# Fitting a minibinder to the flagellar secretion chaperone FliS

This site on FliS, from Gammaproteobacteria, mixes leucines and isoleucines with charged and polar side chains along its helices. A binder has to cover the oily patches while leaving nearby charges either paired or exposed to water. All structures and shifts in binding described here come from computation, and none has been checked by experiment.

Target sequence: MSKKDPKTMYRASALDSYSKVDVETKTAVQNPHHLISLLFEKGCVLLRQSTEQLKRDDSDGFYKSTSHAMQIVVGLRGILDIENGGDLAAQLYETYTAIGLSLSKARNEKDLVAIEKLYTALNELRDGWEAIK

Starting binder, 88 residues: NEEIIRELREHLAELAAALEAFKASGRPDTRRKLLAALRKGLEVNLGVDRKPVDDPEIRRLSERFDDLLMEFLREVGRKRQERLEESQ

Modelled complex:
């Protein structure tokens, strides 16, 4: 009973977590939704690249791609409006922190299974973000 | 390929200039220009990622874009920390 459909609530609240992006930016060129969508996509691309690099014994490429994906996740966390985004922004902050830590561990251990799980997690966040419009 | 190279060069130059302006001041107008340049560059870069072209110059320019993107993300963190310290 206390566990309502949290994914539906998270999707609506996720837009509010980023909705305070500068009105001038929105008016002049683009809404902030599109930039955040692109950052999610870049993160997913980097994780996919890293798995291919690891499978081909390209350790330098693997470390670079996973490190760049970590920086994308930290950047998404840094854009959050913690002060005005409410409980969901705080929850997303912790989610991005956990993803970043798990990615650091998976990179250091060359854990392909963990990278695939993190790709899925990031892609699920991307799908939820895209559903908001 | 020559049109792709021209686009990448233009967006890289714009992004690099916007990043330097943002690093120097952090004012809202420099931040807005940086975010706009980043969006434009990401659209082109992801287009190349989806349909890779085997061209050494395109690869070099795409790698340069990734480096600038990472510097932007690091600089956002630095500016946030500096503002927190200045508010005290």
């Amino acid at each position: 009973m206390s566990k309502k459909d949290p994914k539906t609530m998270y999707r609506a609240s996720a837009l509010d977590s980023y909705s305070k992006v500068d009105v001038e930016t929105k008016t002049a060129v683009q809404n902030p939704h599109h930039l955040i969508s692109l950052l999610f996509e870049k993160g997913c691309v980097l994780l996919r690249q890293s798995t291919e690099q690891l499978k081909r014994d390209d350790s330098d490429g693997f470390y670079k791609s996973t490190s760049h994906a970590m920086q994308i996740v930290v950047g998404l966390r840094g854009i959050l409006d913690i002060e005005n985004g409410g409980d969901l922004a705080a929850q997303l902050y912790e989610t991005y922190t956990a993803i970043g830590l798990s990615l650091s561990k998976a990179r250091n251990e060359k854990d392909l299974v963990a990278i695939e799980k993190l790709y899925t997690a990031l892609n699920e966040l991307r799908d939820g973000w895209e559903a908001i419009k | 390929n020559e049109e792709i190279i021209r686009e990448l060069r233009e967006h890289l130059a714009e992004l690099a200039a916007a990043l330097e302006a943002f690093k120097a001041s952090g004012r809202p107008d420099t931040r807005r220009k940086l975010l706009a340049a980043l969006r434009k560059g990401l659209e082109v870069n992801l287009g190349v990622d989806r349909k890779p072209v085997d061209d050494p110059e395109i690869r070099r320019l795409s790698e340069r874009f990734d480096d600038l993107l990472m510097e932007f993300l690091r600089e956002v963190g630095r500016k946030r920390q500096e503002r927190l310290e200045e508010s005290q």

The binder meets FliS with its second helix, including positions 31–50, and its third, including positions 66–84. Changes always refer to binder residues. Each variant is compared with the template, the best design so far, which is initially the starting binder.

## Leu42→His + Glu43→Gln

What follows when these second-helix neighbours become histidine and glutamine?

Predicted binding is reduced. Binder Leu42 rests against the target's Leu38, Leu39 and Lys42. Histidine keeps only Leu38, though it hydrogen-bonds to the target's Glu41. Gln43 loses the glutamate's hydrogen bond to the target's His34. Poorer hydrophobic cover and the missing bond could both contribute.

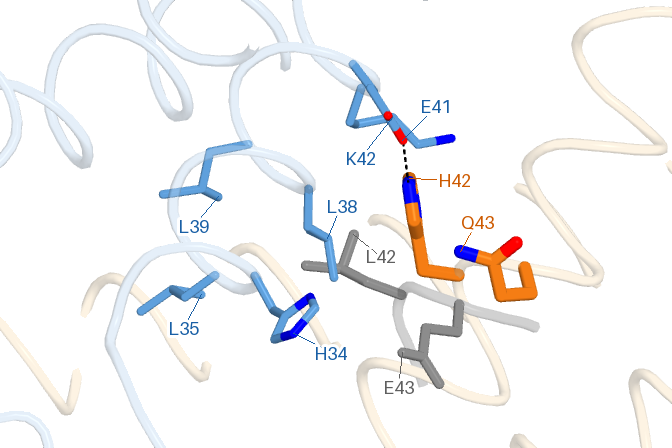
Leu42→His + Glu43→Gln near the target's His34, Leu38, Leu39 and Lys42, with old side chains gray, new ones orange and target residues blue. These views use one predicted model apiece and draw its polar contacts as dashes; the description keeps to bonds found in a majority of the models.

## Arg32→Glu + Met70→Leu

How does a charge reversal fare alongside a swap of hydrophobic side chains?

The pair is predicted to weaken binding. Position 32 only grazes FliS either way. Met70 spans the target's His68, Gln71 and Ile72, whereas leucine reaches just Gln71, suggesting that methionine's length and flexibility suit this surface.

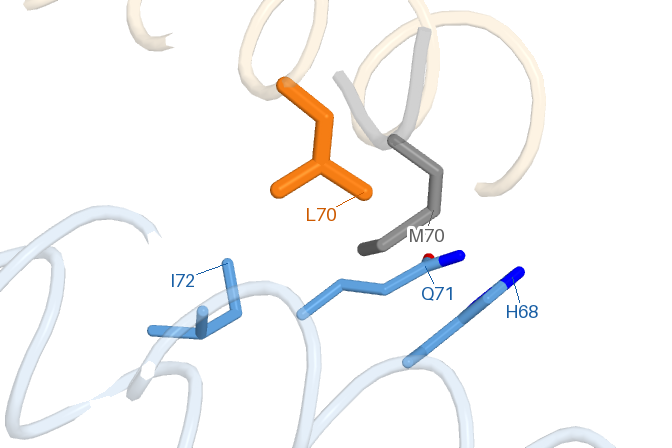
Met70→Leu beside the target's His68, Gln71 and Ile72.

## Arg32→Met + Asp49→Trp

What if two charged residues become nonpolar?

Predicted binding is reduced. Met32 makes no lasting contact. Trp49 keeps the aspartate's contact with the target's Val45 and reaches its Gln49, but gives up a salt bridge to its Lys42. These contacts alone do not identify the cause.

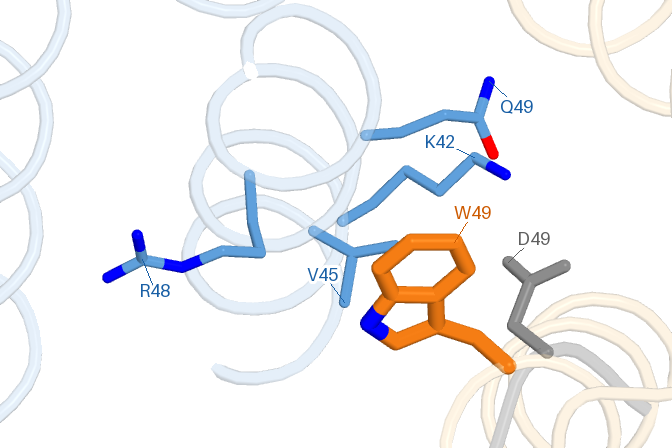
Asp49→Trp near the target's Lys42, Val45 and Gln49.

## Arg32→Phe + Arg39→Phe

How does the design respond to aromatic rings in place of two arginines?

This variant is predicted to weaken binding. Phe32 meets the target's Ala28, and Phe39 adds the target's Val29, Leu35 and Leu38 to the existing His34 contact. Binder Leu42, however, loses touch with the target's Lys42. The rings may disturb the helix's seating.

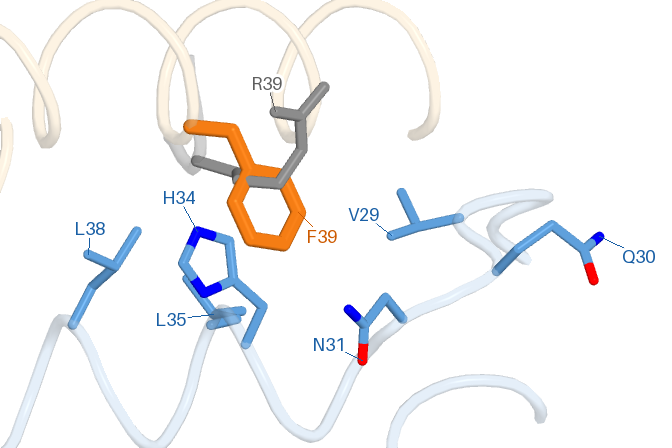
Arg39→Phe near the target's Val29, His34, Leu35 and Leu38.

## Arg31→Lys + Asp66→Arg

What comes of placing basic residues at these positions?

Predicted binding is greatly reduced. The complex cannot be modelled reliably, so the new contacts are unknown. In the template, Arg31 has no stable partner, while Asp66 forms a salt bridge with the target's Lys42. Replacing that attraction with repulsion is the likelier cause.

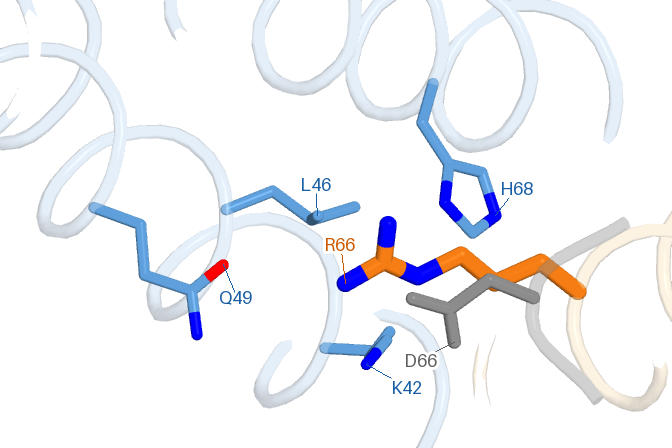
Asp66→Arg near the target's Lys42, Leu46 and His68.

## Arg39→Glu + Arg80→Asn

What happens when each contacting helix gives up an arginine?

Predicted binding is improved, and this variant becomes the template. Glu39 still lies against the target's His34, and Asn80 still hydrogen-bonds to the backbone of the target's Gly78. Binder Leu73 gains contact with the target's Gly75. Such similar contacts leave the gain largely unexplained.

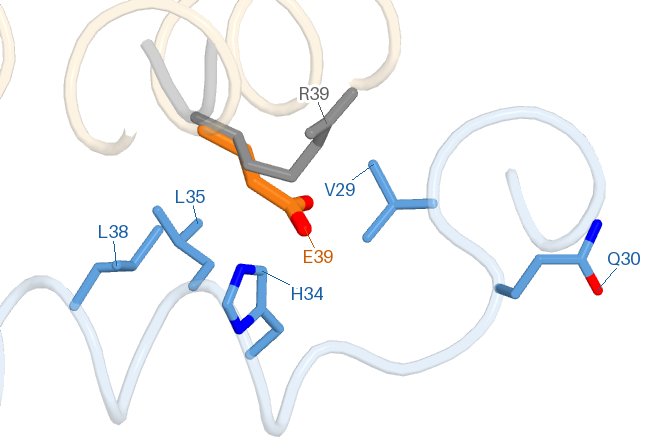
Arg39→Glu near the target's Gln30, His34 and Leu35.

## Met70→Tyr + Arg74→His

What is the effect of rings at these third-helix positions?

They are predicted to weaken binding. Tyr70 covers the target's His68, Gln71 and Ile72 as methionine does, but the backbone hydrogen bond to Gln71 disappears. His74 loses arginine's light contact there, and binder Leu69 leaves the target's Ile72. The rigid rings may fit less closely.

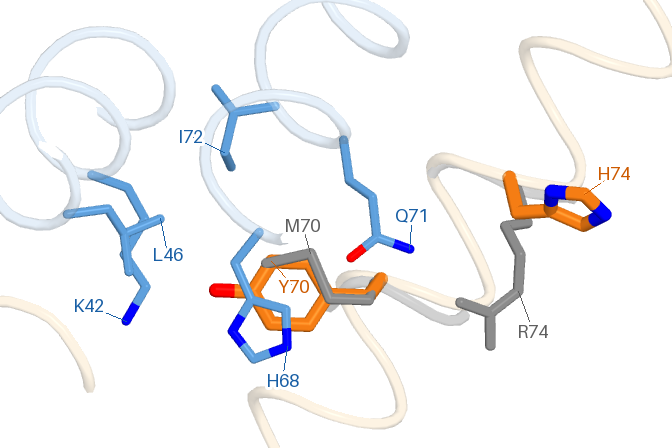
Met70→Tyr + Arg74→His near the target's His68, Gln71 and Ile72.

## Asp49→Tyr + Pro52→Gly

How does a tyrosine late in the second helix fare with a glycine in the following loop?

The combination is predicted to strengthen binding and becomes the template. Tyr49 lies against the target's Val45 without the salt bridge to its Lys42, so that bridge appears dispensable. Position 52 has no steady contact before or after. Binder Arg31 gains a hydrogen bond to the target's Lys20 backbone, and binder Leu84 meets the target's Glu83. Tyrosine may fit better than tryptophan, or glycine may relax the loop.

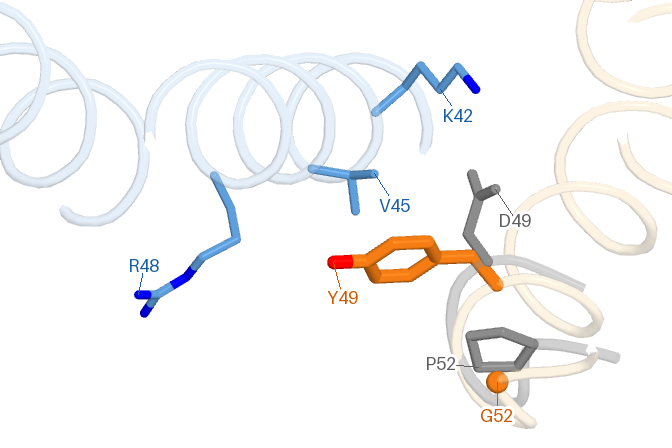
Asp49→Tyr + Pro52→Gly near the target's Lys42, Val45 and Arg48.

## Arg32→Glu + Gly41→Ala

What do a charge reversal and an added methyl group do to the second helix?

Predicted binding is essentially unchanged, so the template stays. Position 32 brushes the target's Thr25 instead of its Asp22, and position 41 remains without a partner. Binder Arg31 and Arg74 lose their hydrogen bonds to FliS at no evident net cost.

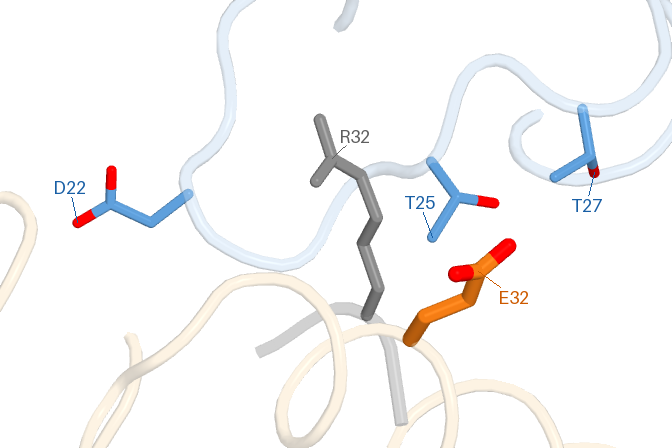
Arg32→Glu near the target's Asp22, Thr25 and Thr27.

## Leu42→Phe + Asn45→Ser

What if one interface residue grows while another shrinks?

Predicted binding is reduced. Phe42 meets the same target residues as leucine, and Ser45 keeps asparagine's hydrogen bond to the target's Lys42. Yet binder Glu43 loses its bond to the target's His34, and binder Leu38 leaves the target's Leu35. Despite gains elsewhere, the altered shape may unsettle these neighbours.

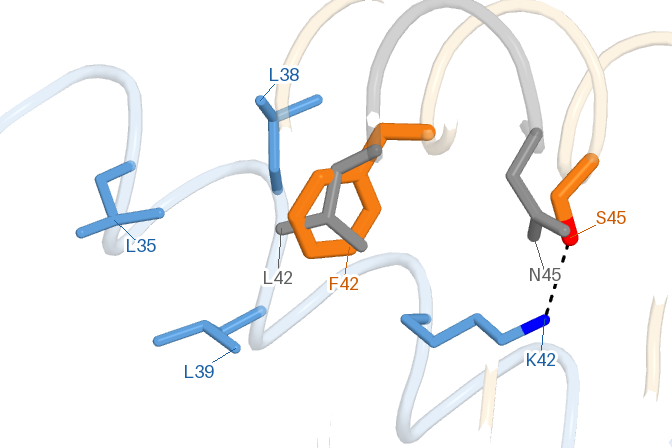
Leu42→Phe + Asn45→Ser near the target's Leu35, Leu38, Leu39 and Lys42.

## Arg32→Glu + Asn80→Lys

How does glutamate at 32 fare when paired with lysine in the third helix?

Predicted binding stays about level, and the template is retained. Glu32 meets the target's Ala28. Lys80 keeps the bond to the target's Gly78 backbone and adds one to its Leu80. Binder Leu73 and Val76 lose the target's Gly75 and Ile79, respectively, perhaps offsetting the gains.

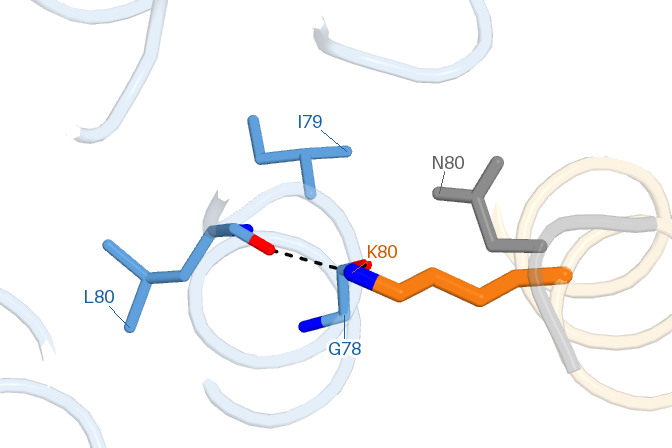
Asn80→Lys beside the target's Gly78, Ile79 and Leu80.

## Arg31→Tyr + Glu39→Arg

What follows when arginine leaves position 31 and returns to 39?

Predicted binding is about the same, leaving the template in place. Tyr31 skims the target's Thr25 instead of bonding to its Lys20 backbone. Arg39 touches the target's His34 just as glutamate does, suggesting that either charge is acceptable there.

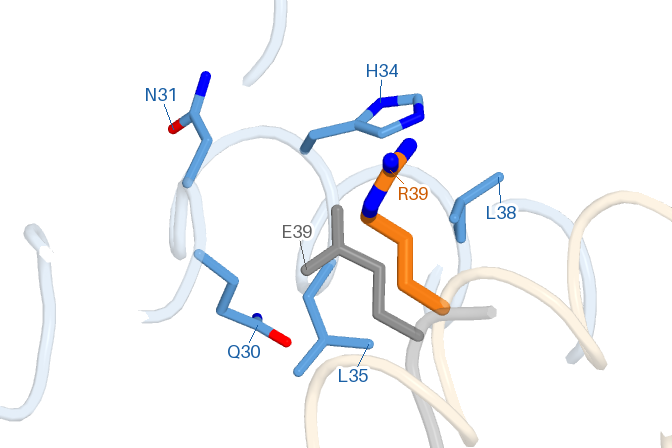
Glu39→Arg near the target's Gln30, His34 and Leu35.

## Arg31→Val + Asn45→Trp

What comes of making these polar positions hydrophobic?

The changes are predicted to weaken binding sharply. Val31 trades the bond to the target's Lys20 backbone for contact with its Thr25. Trp45 leans on the target's Lys42 without asparagine's hydrogen bond, and the binder shifts. Since losing the Lys20 bond is tolerated in other variants, the bulky tryptophan is the stronger suspect.

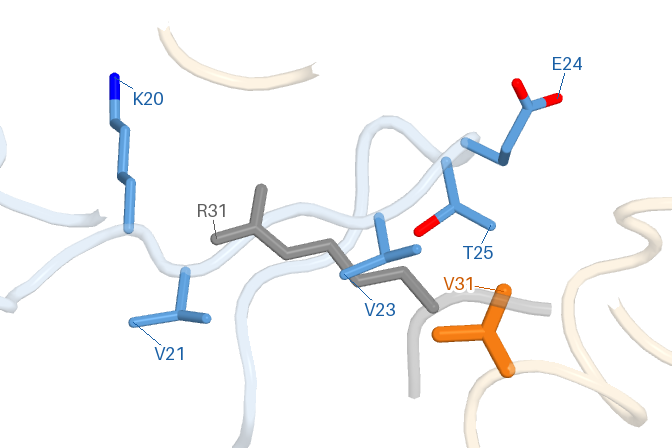
Arg31→Val near the target's Lys20, Val21 and Thr25.

## Leu35→Lys + Leu69→Asp

What happens when two leucines become charged?

Predicted binding is reduced. Position 35 moves from the target's Val21 to its Leu35. Asp69 hydrogen-bonds to the target's His68, abandoning leucine's contact with its Lys42. The binder repositions, and its Met70 loses the target's Ile72. Burying charges where leucines sat is probably costly.

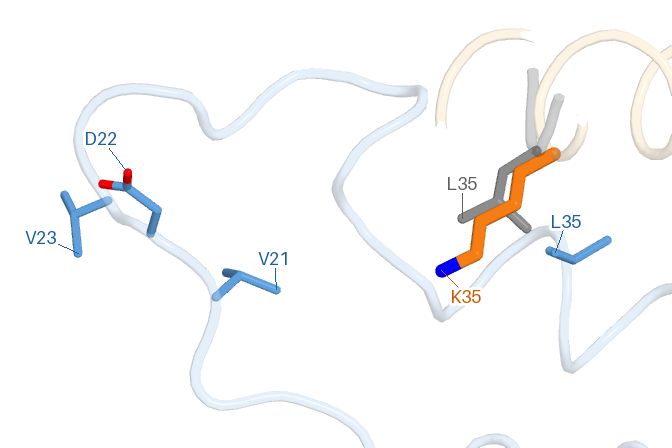
Leu35→Lys near the target's Val21, Asp22 and Leu35.

## Asp66→Trp + Asp67→Leu

How does the third helix respond to hydrophobic residues in place of adjacent aspartates?

Predicted binding is greatly reduced. Trp66 spreads across the target's Lys42, Leu46, His68, Gln71 and Ile72 and hydrogen-bonds to Gln71, but the Lys42 salt bridge is gone. Leu67 loses aspartate's faint contacts. As with arginine at 66, removing the lysine's acidic partner may be decisive.

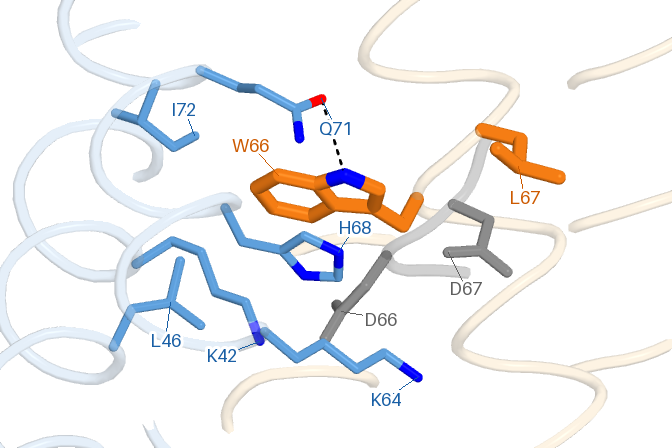
Asp66→Trp + Asp67→Leu near the target's Lys42, His68, Gln71 and Ile72.

## Glu39→Leu + Leu73→Asn

What if one helix gains a leucine and the other gives one up?

This variant is predicted to weaken binding markedly. Leu39 adds the target's Leu35 to its His34 contact. Asn73 bonds to the target's Gln71 backbone and stays beside its Gly75, but both position 73 and binder Met70 lose the target's Ile72. Uncovering that isoleucine may be costly, though Leu39 could share the blame.

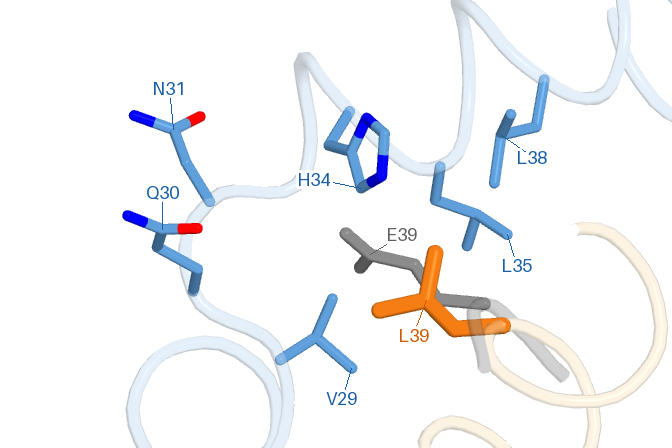
Glu39→Leu near the target's His34, Leu35 and Leu38.

## The resulting design

The best design carries Arg39→Glu + Asp49→Tyr + Pro52→Gly + Arg80→Asn. Its interface is modelled with confidence, and predicted binding is greatly improved over the start.

Final binder: NEEIIRELREHLAELAAALEAFKASGRPDTRRKLLAALEKGLEVNLGVYRKGVDDPEIRRLSERFDDLLMEFLREVGRKNQERLEESQ

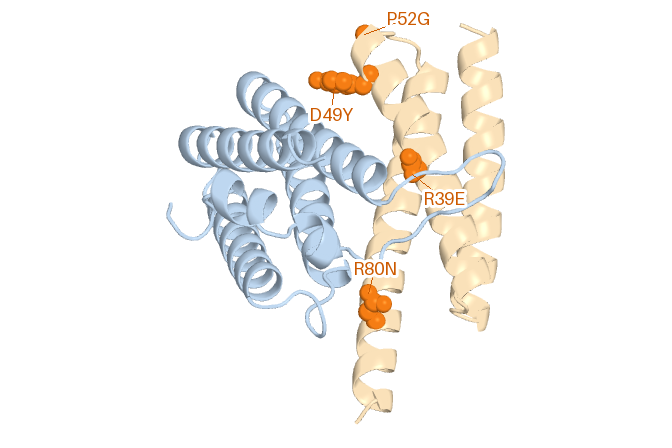
The whole final complex, with the target pale blue, the binder pale orange and side chains that differ from the start as orange spheres.

## What FliS asks of a binder

Because changes come in pairs, preferences at single positions are inferences. The predictions favor a nonpolar core, with binder Leu42 and Leu46 over the target's Leu38 and Lys42, and binder Met70 and Leu73 over its Ile72. Leucines at binder positions 35, 38 and 69 extend that cover.

They also favor polar partners for the target's Lys42, namely the binder's acidic Asp66 and compact Asn45. Binder Glu43 bonds to the target's His34, and binder Arg50 pairs with its Glu41. Tyr49 over the target's Val45 is favored together with Gly52. Binder position 80 suits a hydrogen-bond donor for the target's backbone, position 39 accepts either charge, and positions 31 and 32 appear more forgiving.

The predictions argue against removing the acid at 66, making core leucines polar, and placing large rings at 42, 45 or 70. Extra contacts do not reliably improve predicted binding when they displace existing ones.